# A minibinder for ribosomal RNA large subunit methyltransferase E

The target is ribosomal RNA large subunit methyltransferase E from the Asgard group.

Target sequence: MSHRRRTRQREFYYREAVREGYRSRASYKLIQIHKKFNVFKAGDLVIDIGAAPGGWSQVASHLVIPNGRVFAVDLEYLEPMDNVLAIQGDISDPETHERLKTIIGEPVDIIISDLSPNVTGNWSTDHARQIYLTEQALRLCASGLLKRGGKFVCKLFMGDLFEDYIANLKKLFHFVYFYKPMASRKTSAETYAIAKGLKKGPLRIRKKPKKVEGKEDG

Starting binder sequence: DLTFRSEAEALEFGLEHLQNFAMQQGGFQFSIEDMPPDLREEIEAAARALGMTFEELKQIARDQ

Modelled complex:
């Protein structure tokens, strides 16, 4: 009885810590990546692809204040978070891409992606789904959503198509680094790519507001 | 090919590129000829927009 009660209390506090962004393994992975590679700065605009349940969005939102913002994209509903705008959509759908361009209104500084496929128990199927999702995230980097000089952080697994994906990263970005956070399990195959310096893309230039009031009155 | 709207934008762009290249090289001991041509061209564009030489911009990146 008392052992089971303490176990339930530990599970409760773990859930509270995750909800608040403490002890979330996903959150600590991004914190470690940021400390190593200086990914985020105040004022940055960030797209978080596959954001649910929101651990990476929460971390990014804290690192970009003041004046920065996170746009979180997922098929699943994302509970509201301060300084995070949730967009429910499929990243493989061109309509979702156009919605992001319209909502954000300018190229972002950073795209982040901690996508994982649903595990089916079949390694080849799960691996192919992971590659597909990471390829969709990479295509968004080349789509005009990410500024020239911008950054991309994504989860990778070592596998048969890994080298082709890395070659594509190096075609798009001047600098590509690989890192396994200490928060990852030692037995996990996951590794992260940190890509910086997008070679071809729009500059993030804020246009002067048009004098709409004067134009309409004039 | 690459146009900047302000000196602040050109400075941030150039410094970030130089600092990342220095990270890959293990320091600032590189010359402009050690850089891949596409990276060189972008840094040179930033330097021109700032009215400074590559070496002047590199020194600012080193001092950061």
């Amino acid at each position: 009885m008392s052992h089971r009660r303490r176990t339930r209390q530990r599970e409760f506090y773990y859930r509270e810590a995750v909800r608040e962004g403490y002890r979330s393994r996903a959150s600590y992975k991004l914190i470690q990546i940021h400390k190593k590679f200086n990914v985020f700065k105040a004022g940055d605009l960030v797209i978080d692809i596959g954001a649910a349940p929101g651990g990476w969005s929460q971390v990014a939102s804290h690192l970009v204040i003041p004046n920065g913002r996170v746009f979180a994209v997922d098929l699943e509903y994302l509970e509201p978070m301060d300084n995070v705008l949730a967009i429910q959509g499929d990243i493989s759908d061109p309509e979702t891409h156009e919605r992001l361009k319209t909502i954000i209104g300018e190229p972002v500084d950073i795209i982040i992606s901690d996508l994982s496929p649903n595990v089916t128990g079949n390694w080849s199927t799960d691996h192919a789904r992971q590659i597909y999702l990471t390829e969709q995230a990479l295509r968004l980097c080349a789509s005009g959503l990410l500024k020239r000089g911008g950054k991309f952080v994504c989860k990778l697994f070592m596998g048969d198509l890994f080298e082709d994906y890395i070659a594509n990263l190096k075609k798009l970005f001047h600098f590509v680094y690989f890192y396994k956070p200490m928060a990852s399990r030692k037995t996990s195959a996951e590794t992260y790519a940190i890509a910086k310096g997008l070679k071809k893309g729009p500059l993030r230039i804020r246009k002067k507001p048009k004098k709409v009031e004067g134009k309409e009155d004039g | 090919d690459l146009t900047f709207r302000s000196e602040a934008e050109a400075l941030e762009f150039g410094l970030e590129h130089l600092q990342n290249f220095a990270m890959q090289q293990g320091g600032f001991q590189f010359s402009i000829e050690d850089m891949p041509p596409d990276l060189r061209e972008e840094i040179e564009a930033a330097a021109r927009a700032l009215g400074m030489t590559f070496e002047e911009l590199k020194q600012i990146a080193r001092d950061q």

All structures and outcomes here are computed rather than measured, so read every effect on binding as a prediction.

## The helices facing target His174, Phe175 and Tyr177

The first mutant combines the binder swaps p.Phe21Ile and p.Met23Gln, and it scores far below the starting design, which serves as the baseline. In binder helix 1, Phe21 rests against target Phe175 and Met23 against target Tyr177. The mutant has no reliable placement on the target. Losing a ring and adding a polar amide may leave these aromatics poorly covered, though neither swap is tested alone.

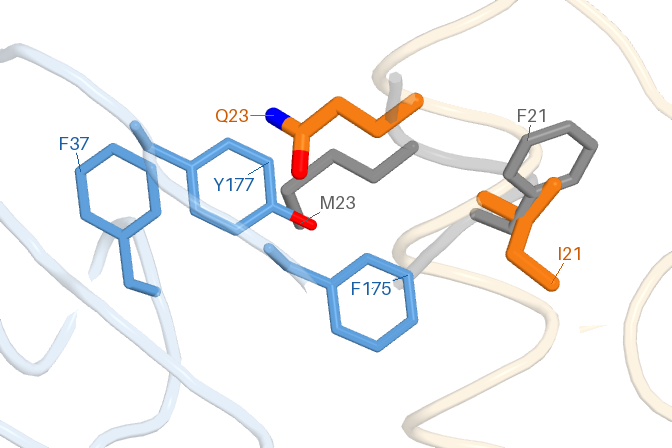
The swaps p.Phe21Ile and p.Met23Gln, with old side chains gray, new ones orange, and target Phe37, Phe175 and Tyr177 blue. Only one of the repeated predictions is pictured each time, with dashes for its possible hydrogen bonds; the description keeps to bonds found in a majority of the models.

With p.Glu9Leu and p.Asp38Met, the modelled interface deteriorates sharply. Binder Glu9 only grazes target Arg204, but Asp38, in helix 2, lies against target His174 and forms a salt bridge with target Lys199. The new contacts are uncertain, but methionine cannot keep that charge pair, which is a plausible cost.

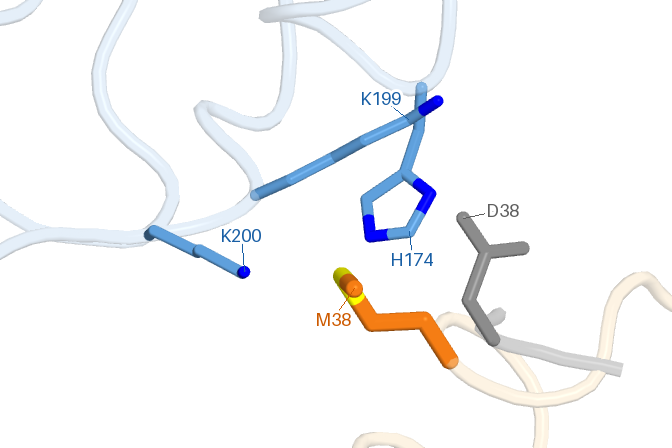
The swap p.Asp38Met beside target His174, Lys199 and Lys200.

The pair p.Arg5Trp and p.Glu12Gln is predicted to be strongly deleterious. Binder Arg5, in a loop, hardly reaches target Ile205, while Glu12 in helix 1 forms a salt bridge with target Lys41. The model finds no convincing arrangement for the mutant, perhaps because glutamine lacks the charge or because tryptophan is hard to accommodate.

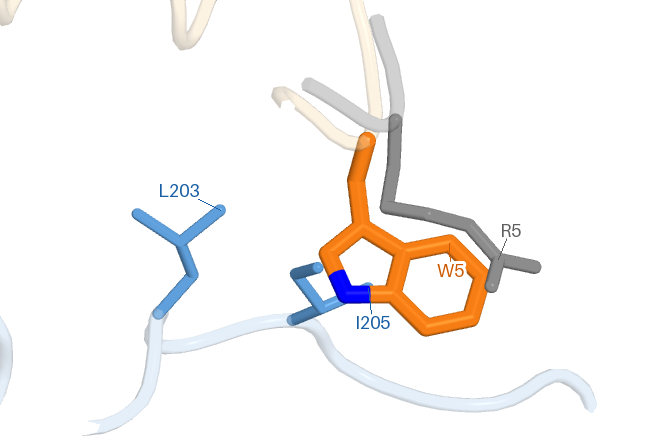
The swap p.Arg5Trp, overlaid on the baseline pose, with target Leu203 and Ile205.

On its own, p.Asn20Leu makes the design less likely to bind, by the model. Binder Asn20, in helix 1, touches target Phe175 and Lys196, with a hydrogen bond to that lysine and a backbone hydrogen bond to target Tyr177. Leucine is similar in size but nonpolar, and its contacts cannot be assigned. This suggests that hydrophobic bulk alone does not satisfy the site.

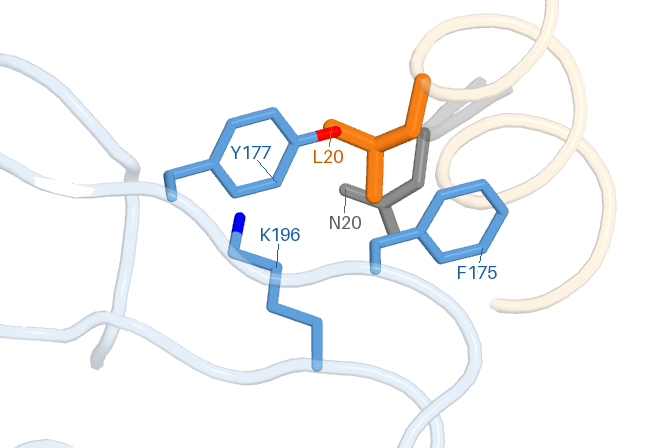
The swap p.Asn20Leu among target Phe175, Tyr177 and Lys196.

A mutant carrying p.Leu39Phe and p.Glu42Asp scores far below the baseline. In binder helix 2, Leu39 nestles against target His174 and Phe175, and Glu42 hydrogen-bonds to the same histidine. No dependable complex emerges. Phenylalanine may crowd the site, or the shorter aspartate may fall short of its partner.

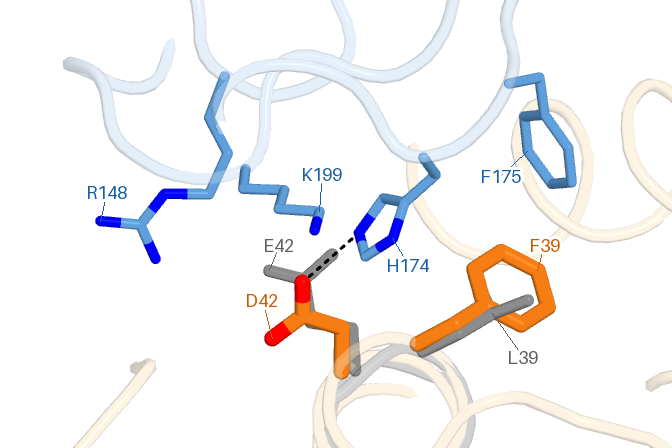
The swaps p.Leu39Phe and p.Glu42Asp with target Arg148, His174, Phe175 and Lys199.

Combining p.Arg5Ile with p.Leu39Thr is predicted to be highly deleterious, and the binder's position becomes uncertain. Binder Arg5 has little contact with target Ile205 to lose, so suspicion falls on position 39. There, a small polar threonine would probably cover target His174 and Phe175 less well than leucine.

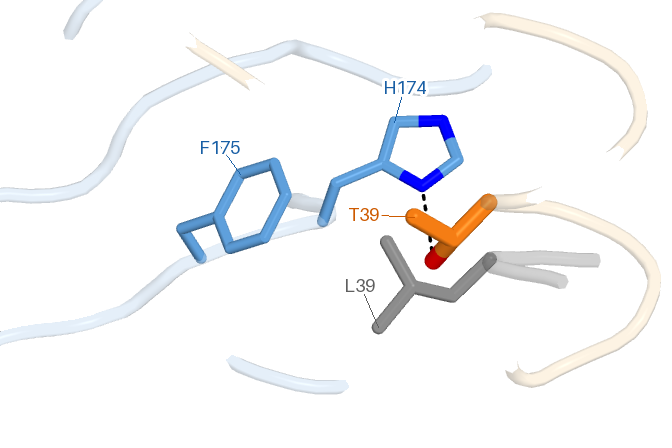
The swap p.Leu39Thr next to target His174 and Phe175.

After p.Asp38Tyr and p.Leu39Ser, the design is much less likely to bind, by the model. Tyrosine removes the charge that pairs with target Lys199, and serine removes most of the hydrocarbon facing target His174 and Phe175. Either loss could explain why the mutant cannot be placed reliably. The starting design remains the baseline.

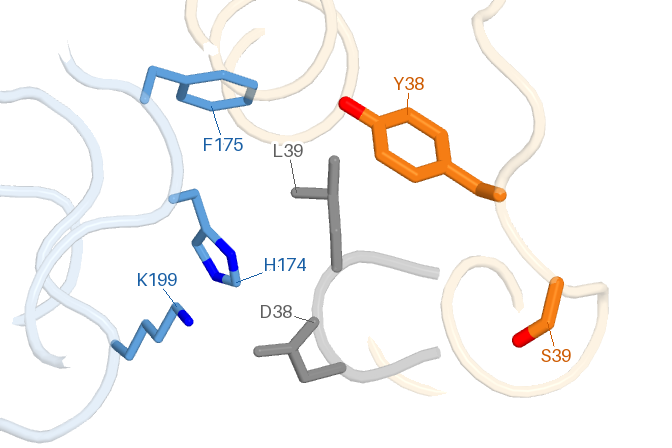
The swaps p.Asp38Tyr and p.Leu39Ser, overlaid on the baseline pose, with target His174, Phe175 and Lys199.

With p.Glu9Met and p.Asn20Glu, the modelled interface improves, and this mutant becomes the baseline. Binder Met9 leans on target Leu203, whereas Glu9 only brushed target Arg204. Binder Glu20 lies against target Phe175, Tyr177 and Lys196, hydrogen-bonding to the tyrosine and forming a salt bridge with the lysine. Its extra length and charge appear to suit an aromatic patch bordered by a basic residue, although the two swaps cannot be credited separately. Meanwhile, binder Glu16 switches its salt bridge from target Lys151 to Lys41.

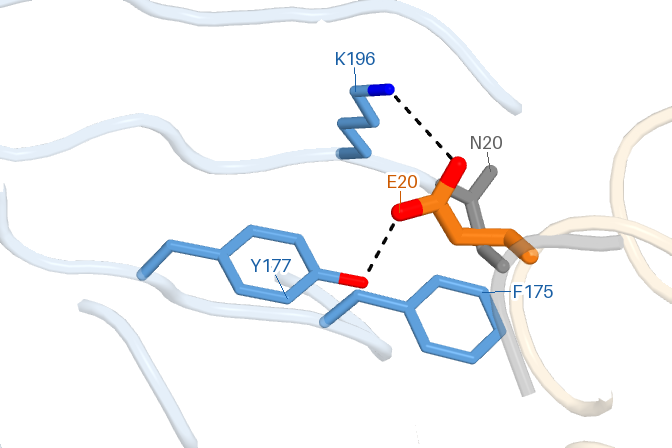
The swap p.Asn20Glu among target Phe175, Tyr177 and Lys196.

The mutant with p.Glu20Tyr and p.Gln24Ser scores far below this new baseline and has no trustworthy bound structure. Tyrosine cannot maintain the salt bridge to target Lys196. Serine may also be too short for the target's aromatic patch, which Gln24 reaches from binder helix 1.

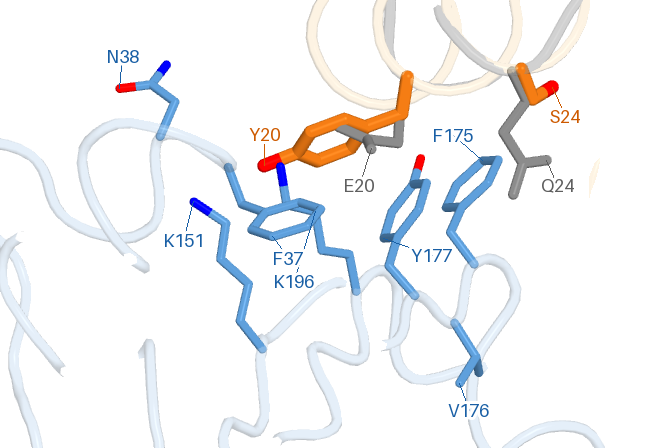
The swaps p.Glu20Tyr and p.Gln24Ser, overlaid on the baseline pose, with target residues including Phe175, Tyr177 and Lys196.

## Around the rim: target Lys41, Lys199 and the Leu203 loop

The swap p.Ala46Val is predicted to be neutral and is not carried forward. Neither side chain makes steady contact with the target from this site in binder helix 2, which fits the result. Elsewhere, binder Asp38 gains packing against target Lys199, while binder Met23 loses it against target Tyr177.

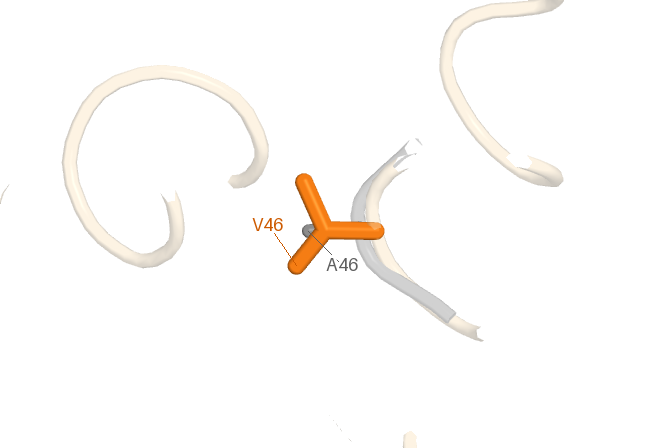
The swap p.Ala46Val, with the old binder overlaid on the new pose and no target residue near enough to draw.

Under p.Glu12Leu alone, the modelled interface deteriorates severely. Binder Glu12 pairs with target Lys41 in the baseline, and with leucine the model cannot settle on a placement. The charge probably matters, since the earlier mutant with neutral glutamine here also scores poorly.

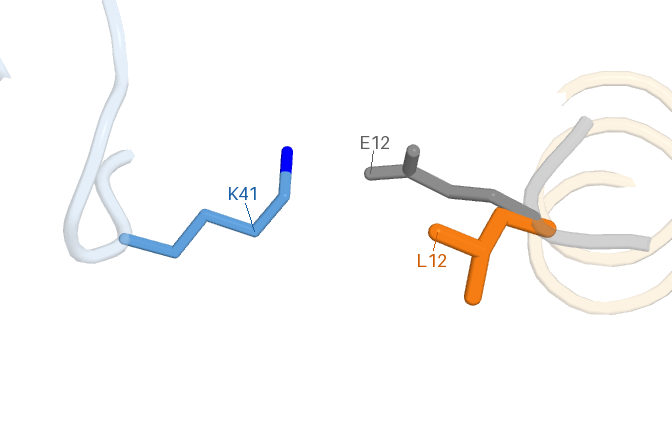
The swap p.Glu12Leu, overlaid on the baseline pose, with target Lys41.

Together, p.Arg5Asp, p.Asp38Glu and p.Ile60Arg are predicted to be beneficial, and all three enter the baseline. Binder Glu38 keeps the salt bridge to target Lys199 and now lies along that lysine instead of target His174. Binder Arg5 has by this stage settled against target Ile205, which Asp5 only skims. Position 60, in binder helix 3, has no steady target contact before or after, and binder Met23 loses its contact with target Tyr177. A longer acid at 38 and a negative charge near the target's basic loop may help, but the contacts do not single out a cause.

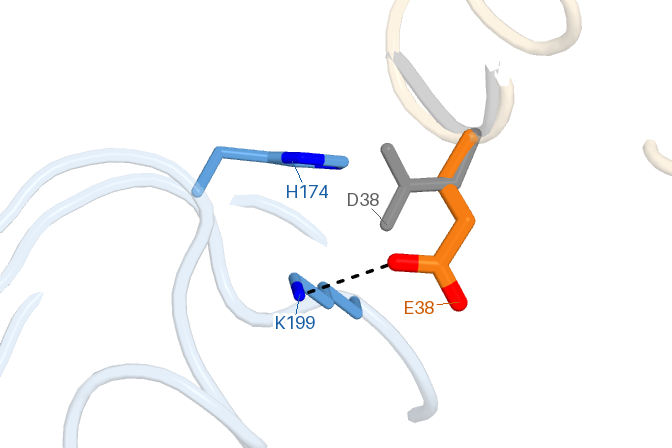
The swap p.Asp38Glu beside target His174 and Lys199.

The single mutant p.Met9Gln scores above the baseline and replaces it. Like methionine, binder Gln9 rests on target Leu203, but its amide adds a hydrogen bond to the backbone of target Arg204. The gain probably comes from satisfying a backbone polar group while preserving the packing.

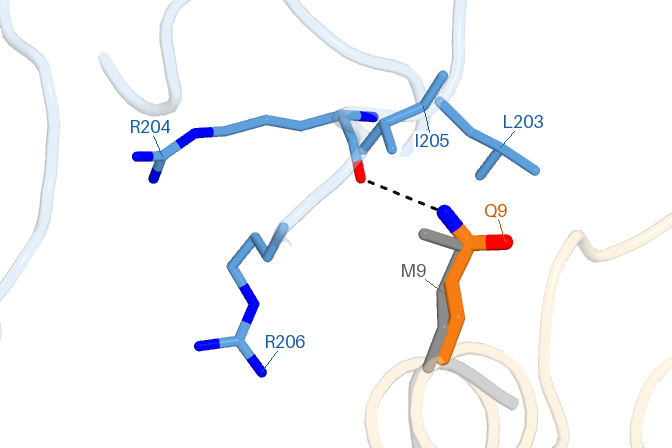
The swap p.Met9Gln alongside target Leu203, Arg204, Ile205 and Arg206.

## The acidic side chains of helices 1 and 2

Introducing p.Glu16Phe, p.Glu20Val and p.Glu38Gln leaves the design far less likely to bind, by the model. Binder Glu16 now scarcely meets target Lys41, but Glu20 and Glu38 hold salt bridges to target Lys196 and Lys199, respectively. Losing both is a reasonable explanation, though the mutant's own contacts are unresolved.

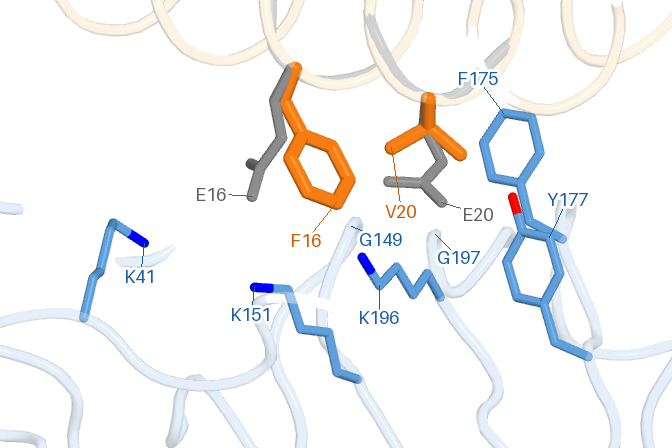
The swaps p.Glu16Phe and p.Glu20Val, overlaid on the baseline pose, with target residues including Lys41, Phe175, Tyr177 and Lys196.

With p.Glu20Asp and p.Glu42Phe, the modelled interface deteriorates greatly, so neither is kept. Binder Asp20 retains the same kinds of contact as glutamate. Binder Phe42 gives up a salt bridge to target Arg148 and a hydrogen bond to target His174, instead pressing against both residues and target Gly149 and Gly197.

The binder also shifts. Its Glu16 and Glu41 gain salt bridges to target Lys196 and Arg148, respectively, and its Met23 returns to target Tyr177. However, its Leu2 leaves target Arg148, and its Phe4 and Gln9 leave target Leu203. The bulky ring may drive this movement, although the shorter acid could contribute. New contacts evidently need not compensate for those they displace.

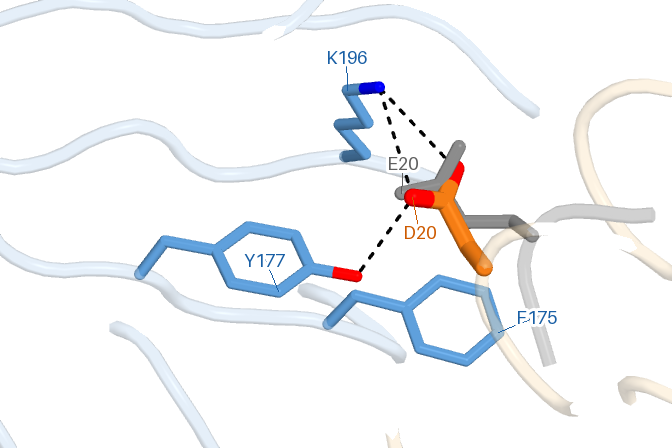
The swap p.Glu20Asp among target Phe175, Tyr177 and Lys196.

## The interface as a whole

The best design scores far above the start and has a confidently predicted interface. It carries p.Arg5Asp, p.Glu9Gln, p.Asn20Glu, p.Asp38Glu and p.Ile60Arg.

Final binder sequence: DLTFDSEAQALEFGLEHLQEFAMQQGGFQFSIEDMPPELREEIEAAARALGMTFEELKQRARDQ

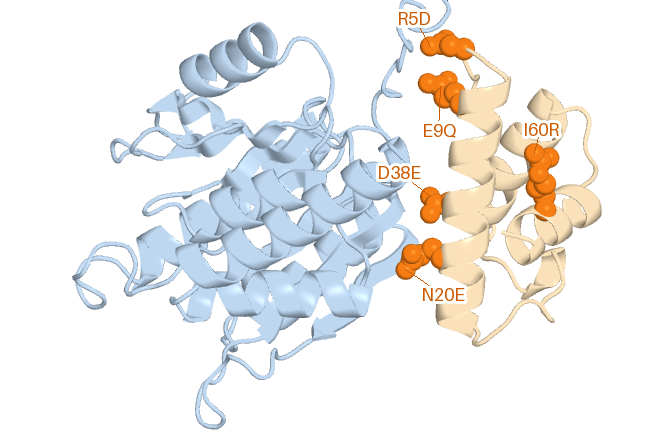
The final complex, with the target pale blue, the binder pale orange and side chains that differ from the start as orange spheres.

The predictions favor a binder that covers the target's aromatic strands and offers acids to the basic residues around them. Binder Phe21, Gln24 and Leu39 cover target Phe175, while Glu20 reaches both Tyr177 and Lys196 of the target. Binder Glu38 pairs with target Lys199, and Glu42 with target Arg148 and His174. An acid is also favored at binder position 12, whose target partner is Lys41 earlier and Arg206 in the final model. Binder Leu2, Phe4, Gln9 and Phe13 gather on target Leu203, with glutamine supplying a hydrogen bond to the neighboring backbone.

The predictions argue most directly against leucine at binder positions 12 and 20. With less certainty, because these swaps come in combinations, they also disfavor removing the charge at 38, shrinking 21 or 24, replacing Leu39 with a small polar or aromatic residue, and making Glu42 shorter or aromatic.